Designing a minibinder against acylphosphatase

The target is an acylphosphatase from Actinomycetota, a small enzyme of a family that hydrolyses acyl phosphates. The site takes in a glycine-rich loop and the start of the helix after it, a neighbouring loop of proline and serines, and the strand that leads to the end of the chain.

The target sequence is: MSDSATGPAGSTTAVRLVVRGDVQGVGYRAAAGSRAQELGLVGWVRNEADGTVALHVEGPPEAVDEMVAWSRQGPSSASVEGVDEREAEPHGPSAFDVRA

The starting design is a helical minibinder of 83 residues: QRLYYLLYKIKNSPEYPYYEEMVRFFSMSPEELARAAREGRVSTNFLTTLADLGLLTDEQVREFERNPEALARFREELRRRLR

Computed backbone of the complex, before any changes:
């Protein structure tokens, strides 16, 4: 079901993602940064101490949906077992940060 | 030789967007790299990408943010490992 282009065009949504699997040390953060830039999204990605990769992704809903779909696959070197998604509050970062 | 193979893999893997920055990073003289690091022209995103490829640790990325002068010495060590 598509909404009119004017309905969601000015809206921004944000999600928080936690990616589980064999996802650290395999280029996931770099690939996430590349995909986010392609989609015009802002936010960040980081490795977590528990072995997961966390993301905050913010932008137009359609682009955020594409990023979420991408996150379930990741780069070919990663083995994603699952992605936990929750709604987040936009906080307006100016770029997409690939965090250490 | 290992460096060229790494660059070839990155160039042919569009998932890794920092190919040109990686080429510059390995092509600078040590003096040029030290200057670039002091001037903030080596981005944290790029260094984290190197860590994500296993070439350094996240702790080292944070260290180089605090002490950019150390990056040129590290790059020379990394070149030896990739020979």
């Amino acid at each position: 079901m598509s909404d009119s282009a004017t309905g969601p065009a000015g809206s921004t949504t944000a999600v928080r993602l936690v990616v589980r699997g064999d996802v650290q040390g395999v280029g996931y953060r770099a690939a996430a940064g590349s995909r986010a830039q392609e989609l015009g999204l802002v936010g960040w990605v980081r490795n977590e101490a528990d072995g997961t990769v966390a993301l905050h992704v913010e932008g137009p809903p359609e682009a955020v949906d594409e990023m979420v779909a991408w996150s379930r696959q990741g780069p070919s070197s990663a083995s994603v077992e699952g992605v936990d998604e929750r709604e987040a509050e936009p906080h307006g970062p100016s770029a997409f940060d690939v965090r250490a | 030789q290992r460096l060229y193979y790494l660059l070839y893999k990155i160039k042919n893997s569009p998932e890794y967007p920092y190919y040109e920055e990686m080429v510059r990073f390995f092509s600078m003289s040590p003096e040029e790299l030290a200057r670039a690091a002091r001037e903030g022209r080596v981005s944290t995103n790029f260094l984290t990408t190197l860590a994500d490829l296993g070439l350094l640790t996240d702790e080292q990325v944070r260290e180089f943010e605090r002490n950019p002068e150390a990056l040129a010495r590290f790059r020379e060590e990394l070149r030896r490992r990739l020979r």

All structures and binding effects described here are computed predictions, and none is a measurement.

In the starting model, the binder's fourth helix carries N45, T48, T49 and D52. The first two hydrogen bond to the backbone of the target's last strand, while the other two lie against the target's G27 to A30 stretch. To one side, binder residues E15, Y16 and P17 reach target residues that include P75, S77 and S34. To the other, the binder's D58 and V61 meet the target's terminal A100. Each step makes one or more replacements in the incumbent, the best binder design so far.

Does D52F render the binder less effective at binding the target? Yes, it is predicted to be far less effective, and the starting design stays. The aspartate forms a salt bridge with the target's R29 and hydrogen bonds to the target backbone at Y28, R29 and A30. These residues open a helix, where exposed backbone NH groups welcome a negative charge. Phenylalanine has neither a charge nor an acceptor on its side chain, which probably explains why no reliable bound arrangement emerges.

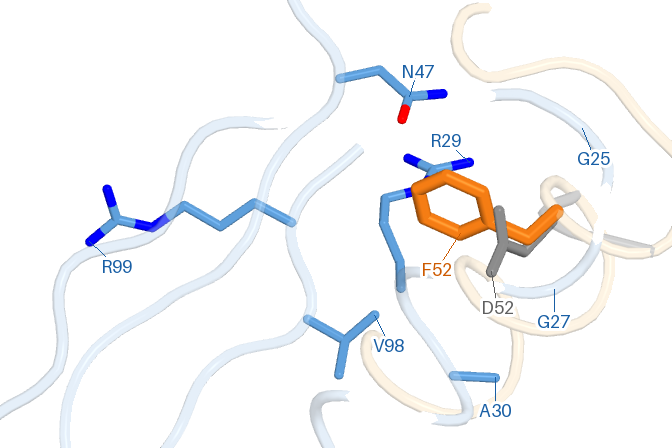
D52F is overlaid on the earlier design's pose near target residues G27, R29 and A30, with the old side chain in gray, the new one in orange and the target's residues in blue. Each close-up shows one of several predicted models, with close polar atoms joined by dashes; the text follows the consensus of the predictions, so the two can differ.

Suppose D52Y is swapped in. Would that be an upgrade for binding? No, it is a large predicted downgrade and is discarded. The model cannot place this binder with confidence. Tyrosine can hydrogen bond, but its hydroxyl is neutral and sits at the far end of a bulky ring, so it is presumably a poor stand-in for a compact carboxylate beside the target's R29.

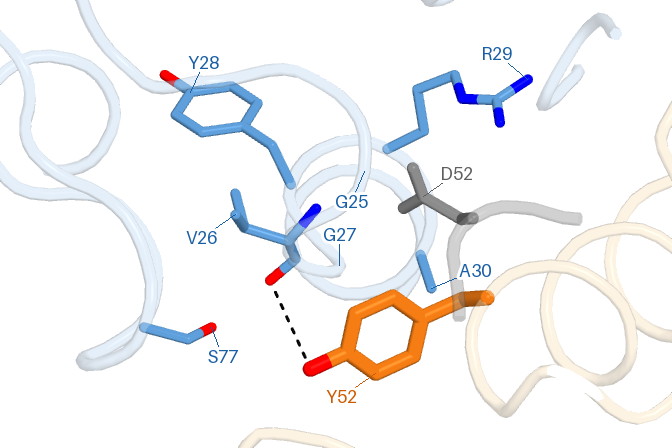
D52Y is shown with target residues G25 through A30 and S77.

Could you tell me whether E15D/N45W/D52E improves affinity for the target? No, predicted affinity drops steeply, and none of the three is kept. In the incumbent, the loop residue E15 touches the target's P75 and bonds to the backbone of its S76, while N45 bonds to the target backbone at F96 and V98. The variant has no dependable pose to compare. Glutamate at 52 keeps the charge but may reach too far, and tryptophan may crowd the strand, though the blame cannot be divided.

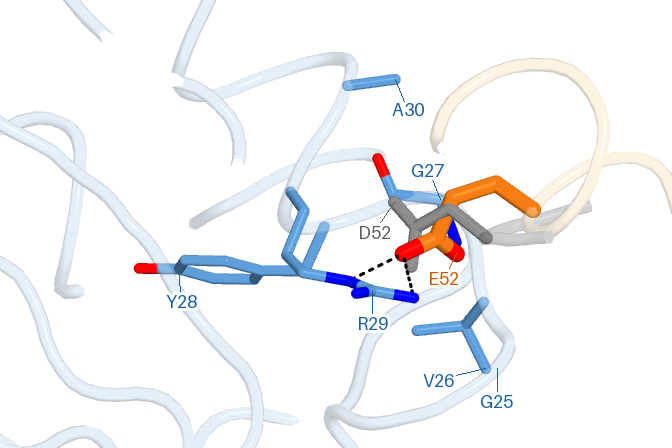
D52E appears beside target residues G25 through A30.

Would D52Q tighten or loosen the grip on the target? It is predicted to loosen it greatly, so the incumbent holds. Glutamine is polar, but it is longer than aspartate and cannot form the salt bridge to the target's R29. The binder's placement becomes uncertain, suggesting that hydrogen bonding ability alone is not enough here.

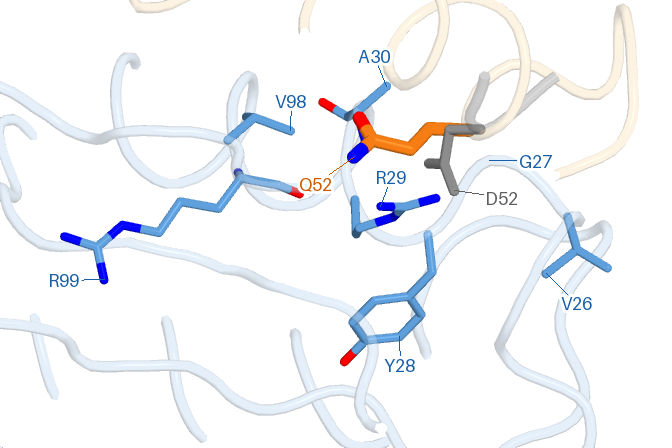
D52Q is shown with target residues V26 through A30, V98 and R99.

Is the interaction likely to be reinforced by N45A/T48V/T49F? Yes, the prediction is better, and this becomes the incumbent. All three replacements make the binder's fourth helix less polar. A45 and V48 give up hydrogen bonds to the target's strand but still rest against its V98, and V48 also touches the target's R29 and A100. F49 covers the target's A30, as the threonine does in the starting design. Elsewhere, the binder's D52 loses its backbone-to-backbone bond with target G27 and its bond to target Y28. A better nonpolar fit plausibly outweighs these losses, although no single replacement can take the credit.

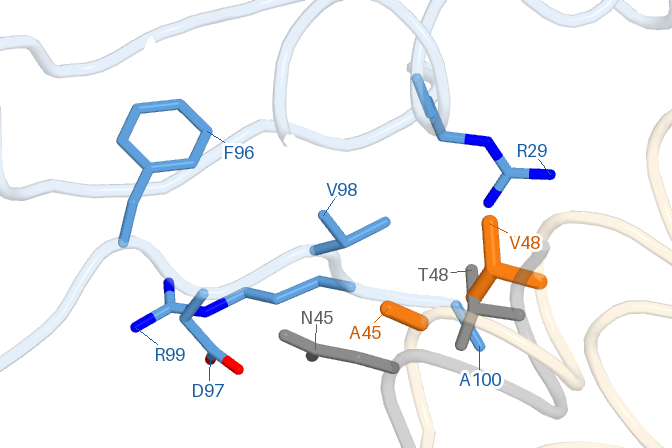
T48V and N45A are shown with target residues R29 and F96 through A100.

Does E15D/F49L compromise binding relative to the incumbent? No, it is a large predicted improvement, and both replacements are carried forward. D15 makes the same contacts as the glutamate with the target's P75 and S76, and L49 still meets the target's A30. What is new is that the binder's Y18, in the second helix, lies against that alanine and hydrogen bonds to its backbone. The smaller side chains may let the binder settle more snugly, but the contacts explain the size of the gain poorly and do not reveal which replacement matters more.

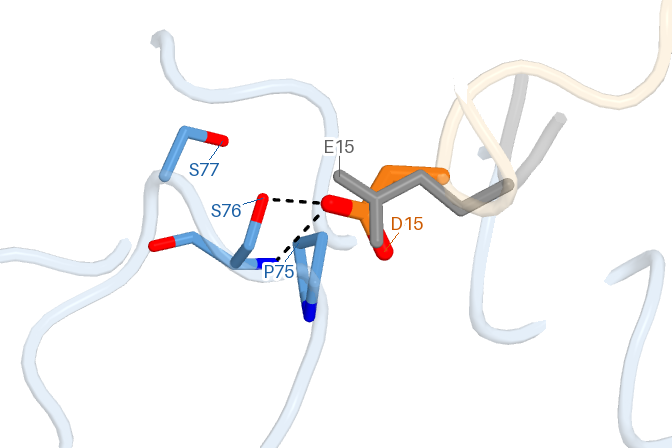
E15D appears next to target residues P75, S76 and S77.

Does D15P/P17E/D52H make the binder less effective? Yes, far less in the prediction, and the set is dropped. In the incumbent, D15 bonds to the target's S76, P17 touches its S34, and D52 bonds to its G27 backbone while pairing with its R29. No convincing complex forms for the variant. Losing the carboxylate at 52 is a likely cause, but adding one proline and removing another could also reshape the binder's backbone.

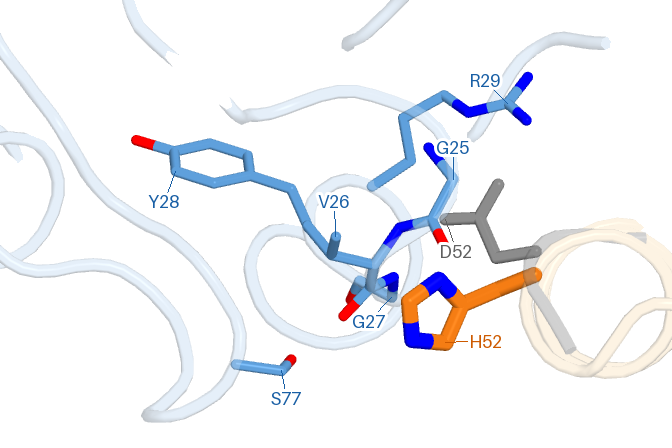
D52H is overlaid on the earlier design's pose, with target residues G25 through R29 and S77.

Suppose D52P goes in. Would that be an upgrade? No, the computed result is a severe downgrade, and the incumbent is unchanged. Proline cannot reproduce the aspartate's side-chain interactions around the target's G27 and R29, and it tends to disrupt helices. Either effect could account for the lack of a trustworthy pose.

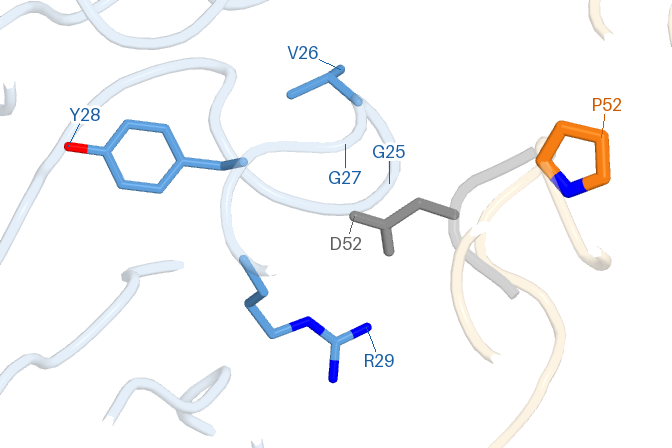
D52P is superimposed on the earlier design's pose beside target residues G25 through R29.

Can you say whether D15F improves affinity? Yes, predicted affinity improves, and F15 joins the incumbent. This loop position gives up its hydrogen bonds to the target's S76, keeps contact with its P75 and now reaches its G27. Glycine leaves the backbone exposed and proline offers a nonpolar ring, and both make good partners for a flat aromatic face. That fit seems to be worth more than the polar bonds it displaces.

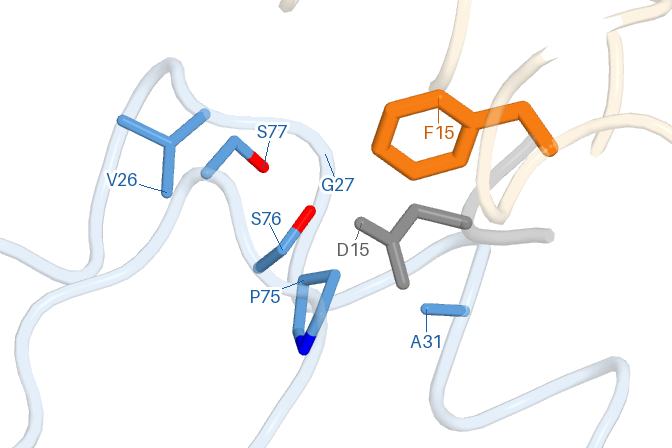
D15F is shown among target residues including G27, P75 and S76.

Would P17L tighten or loosen the grip? It loosens the modelled grip a great deal, so proline stays. P17 sits early in the binder's second helix, against the target's S34. Leucine only grazes that serine, and the binder's F15 comes away from the target's P75. Proline's rigid backbone may help aim the preceding loop, which would explain an effect two residues away.

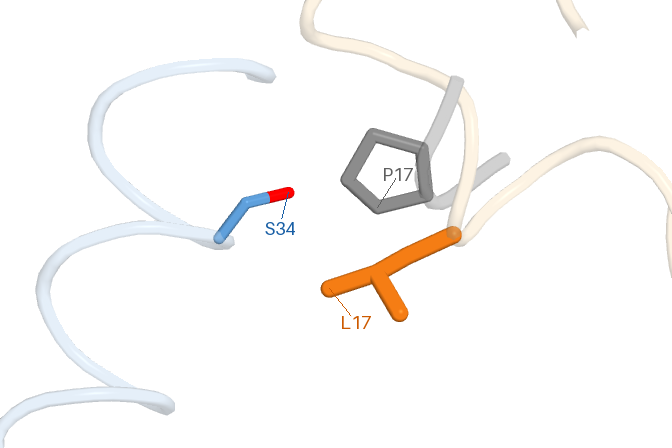
P17L is shown with the target's S34.

Is the interaction likely to be reinforced by Y18G/V48E/V61W? No, it is predicted to be badly undermined, and the variant is set aside. With its placement unresolved, only the old contacts offer clues. Glycine removes the side chain that bonds to the target's A30, glutamate puts a charge beside the target's V98, and tryptophan adds bulk where the binder's fifth helix meets the target's A100. Any of these could be costly.

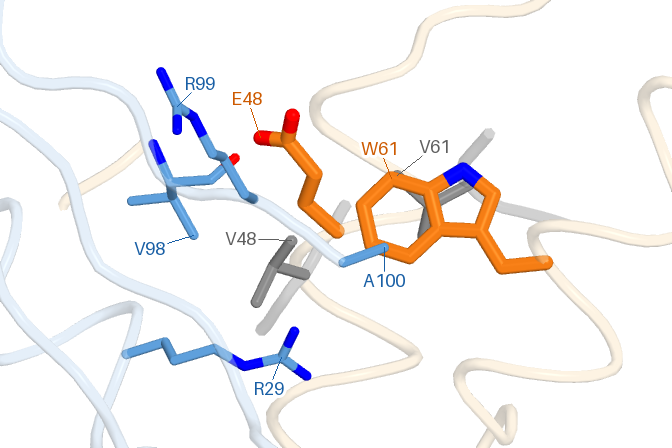
V48E and V61W appear with target residues R29, V98, R99 and A100.

Does F15L compromise binding relative to the incumbent? Yes, it heavily compromises predicted binding, and phenylalanine remains. Leucine contacts the target's A30 and A31 instead of its G27 and P75, and the binder's P17 parts from the target's S34. Being nonpolar is apparently insufficient at position 15, where a branched side chain may fail to span the two target loops as the ring does.

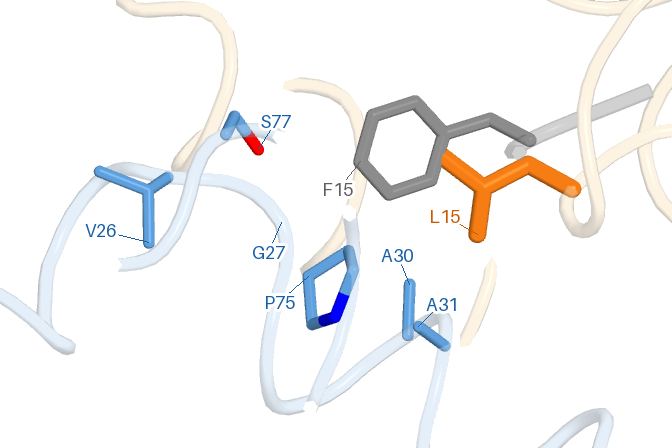
F15L is shown among target residues including G27, A30, A31 and P75.

Does A45E/R62N render the binder less effective? Yes, it is expected to bind far less well, and neither replacement is retained. E45 still touches the target's V98, but sets a charge against a nonpolar side chain. In the fifth helix, R62 hydrogen bonds to the backbone of the target's A100, which the shorter asparagine hardly reaches. The binder also seems to shift: its F15 picks up target A31, its P17 leaves target S34, and its Y18 and D52 lose their bonds to the target backbone at A30 and G27. Either replacement could be responsible.

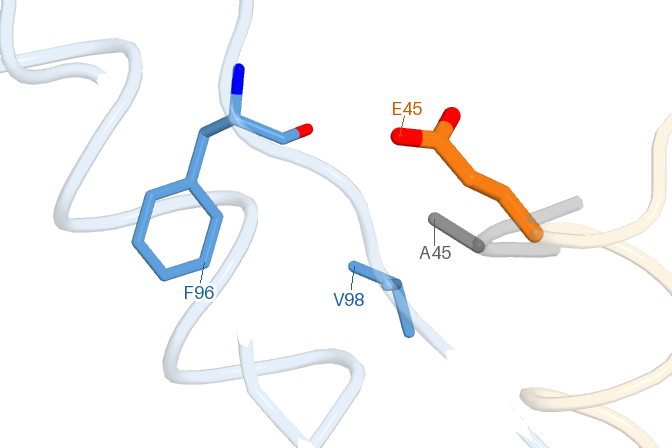
A45E appears beside target residues F96 and V98.

Suppose V48D/D58L is swapped in. Would that be an upgrade for binding? No, it is a major predicted downgrade, and the incumbent stands. V48 nestles among the target's R29, V98 and A100, while D58 forms a second salt bridge to that arginine. The variant puts a charge in the nonpolar contact and removes the acid from the ion pair, and it has no well-defined binding mode. An acid at 48 apparently cannot make up for what is lost, though the two effects are not separated.

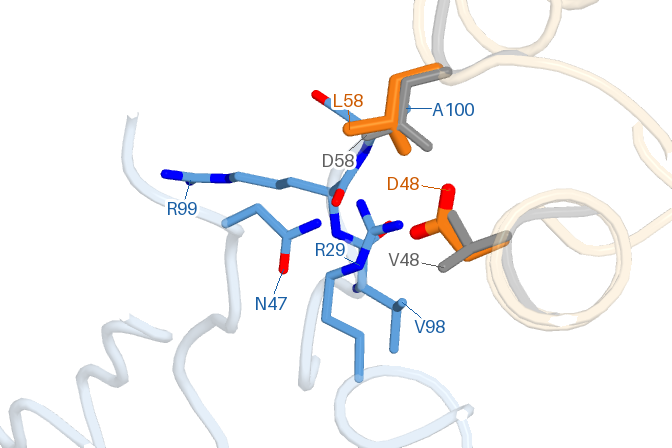
V48D and D58L are overlaid on the earlier design's pose near target residues R29, V98 and A100.

Could you tell me whether F15Y/V61A improves affinity? No, computed affinity falls sharply, and the pair is rejected. Y15 hydrogen bonds to the target's G27 backbone and touches its A30 and A31, but leaves its P75. A61 scarcely reaches the target's A100. The binder's P14 gains a backbone bond to target S34 as P17 loses that contact, and the binder's D52 trades its G25 contact and G27 bond on the target for a bond to the R29 backbone. The added hydroxyl may draw the binder into a poorer position, or the smaller alanine may weaken the far edge of the interface.

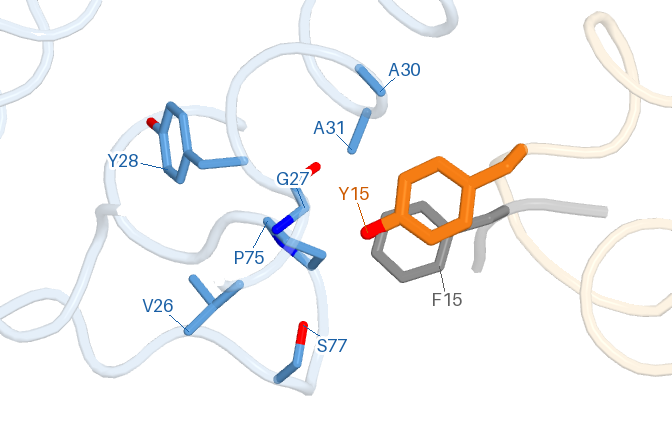
F15Y is shown among target residues including G27, A30, A31 and P75.

Would F15L/D52A tighten or loosen the grip? It loosens the predicted grip drastically and is not adopted. The ring lying against the target's G27 and P75 disappears along with a carboxylate that pairs with its R29, and the model finds no secure placement. F15L is already very damaging alone, so this step cannot establish the alanine's own cost.

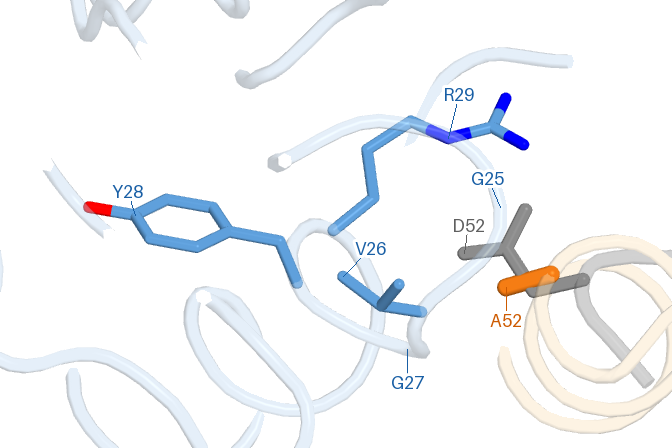
D52A appears with target residues G25 through R29.

Is the interaction likely to be reinforced by P17Y/V48E/R62L? No, it is severely undermined in the prediction, and the incumbent stays. The binder gives up the proline against target S34, the valine against target V98 and the arginine that bonds to target A100. The resulting complex is too uncertain to interpret, and each loss is a plausible contributor.

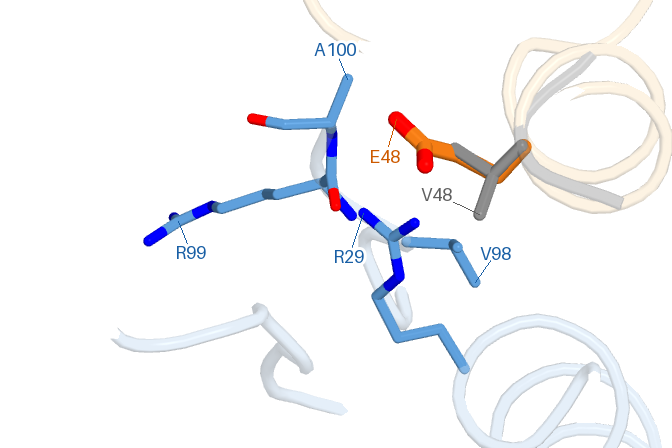
V48E is superimposed on the earlier design's pose with target residues R29, V98, R99 and A100.

The best design overall differs from the start by E15F/N45A/T48V/T49L. It is predicted to bind far better than the starting design, and its interface is modelled with confidence.

Its sequence is: QRLYYLLYKIKNSPFYPYYEEMVRFFSMSPEELARAAREGRVSTAFLVLLADLGLLTDEQVREFERNPEALARFREELRRRLR

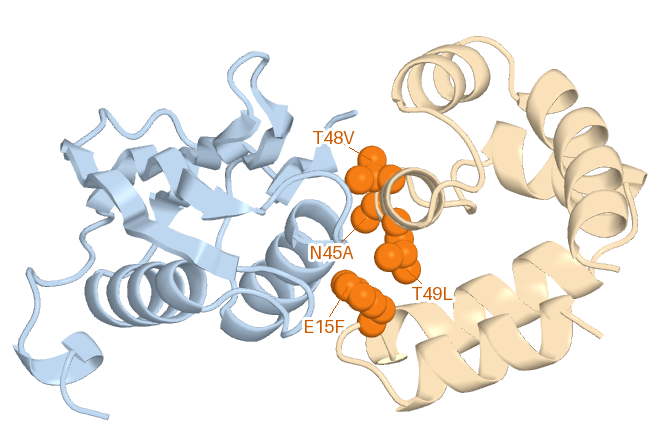
The whole final complex has the target in pale blue and the binder in pale orange, with side chains that differ from the start as orange spheres.

What does this target want from a binder? The predictions favor an aspartate at binder position 52, meeting the target's G27 backbone and R29. Aromatic residues, glutamine and proline each do far worse there, while glutamate, histidine and alanine appear only in losing combinations. Around that aspartate they favor modest nonpolar side chains, A45, V48 and L49, over the target's V98 and A30, although these arrive in groups. Every variant with an acid at 45 or 48 fares badly, always alongside other replacements.

On one flank, the predictions favor phenylalanine at binder position 15, spanning the target's G27 and P75, and proline at 17 against its S34, with the binder's Y18 bonding to the target's A30. Leucine is best avoided at both 15 and 17. On the other flank, where the evidence comes only from combinations, they favor keeping the binder's D58 paired with the target's R29, and its V61 and R62 in reach of the target's A100.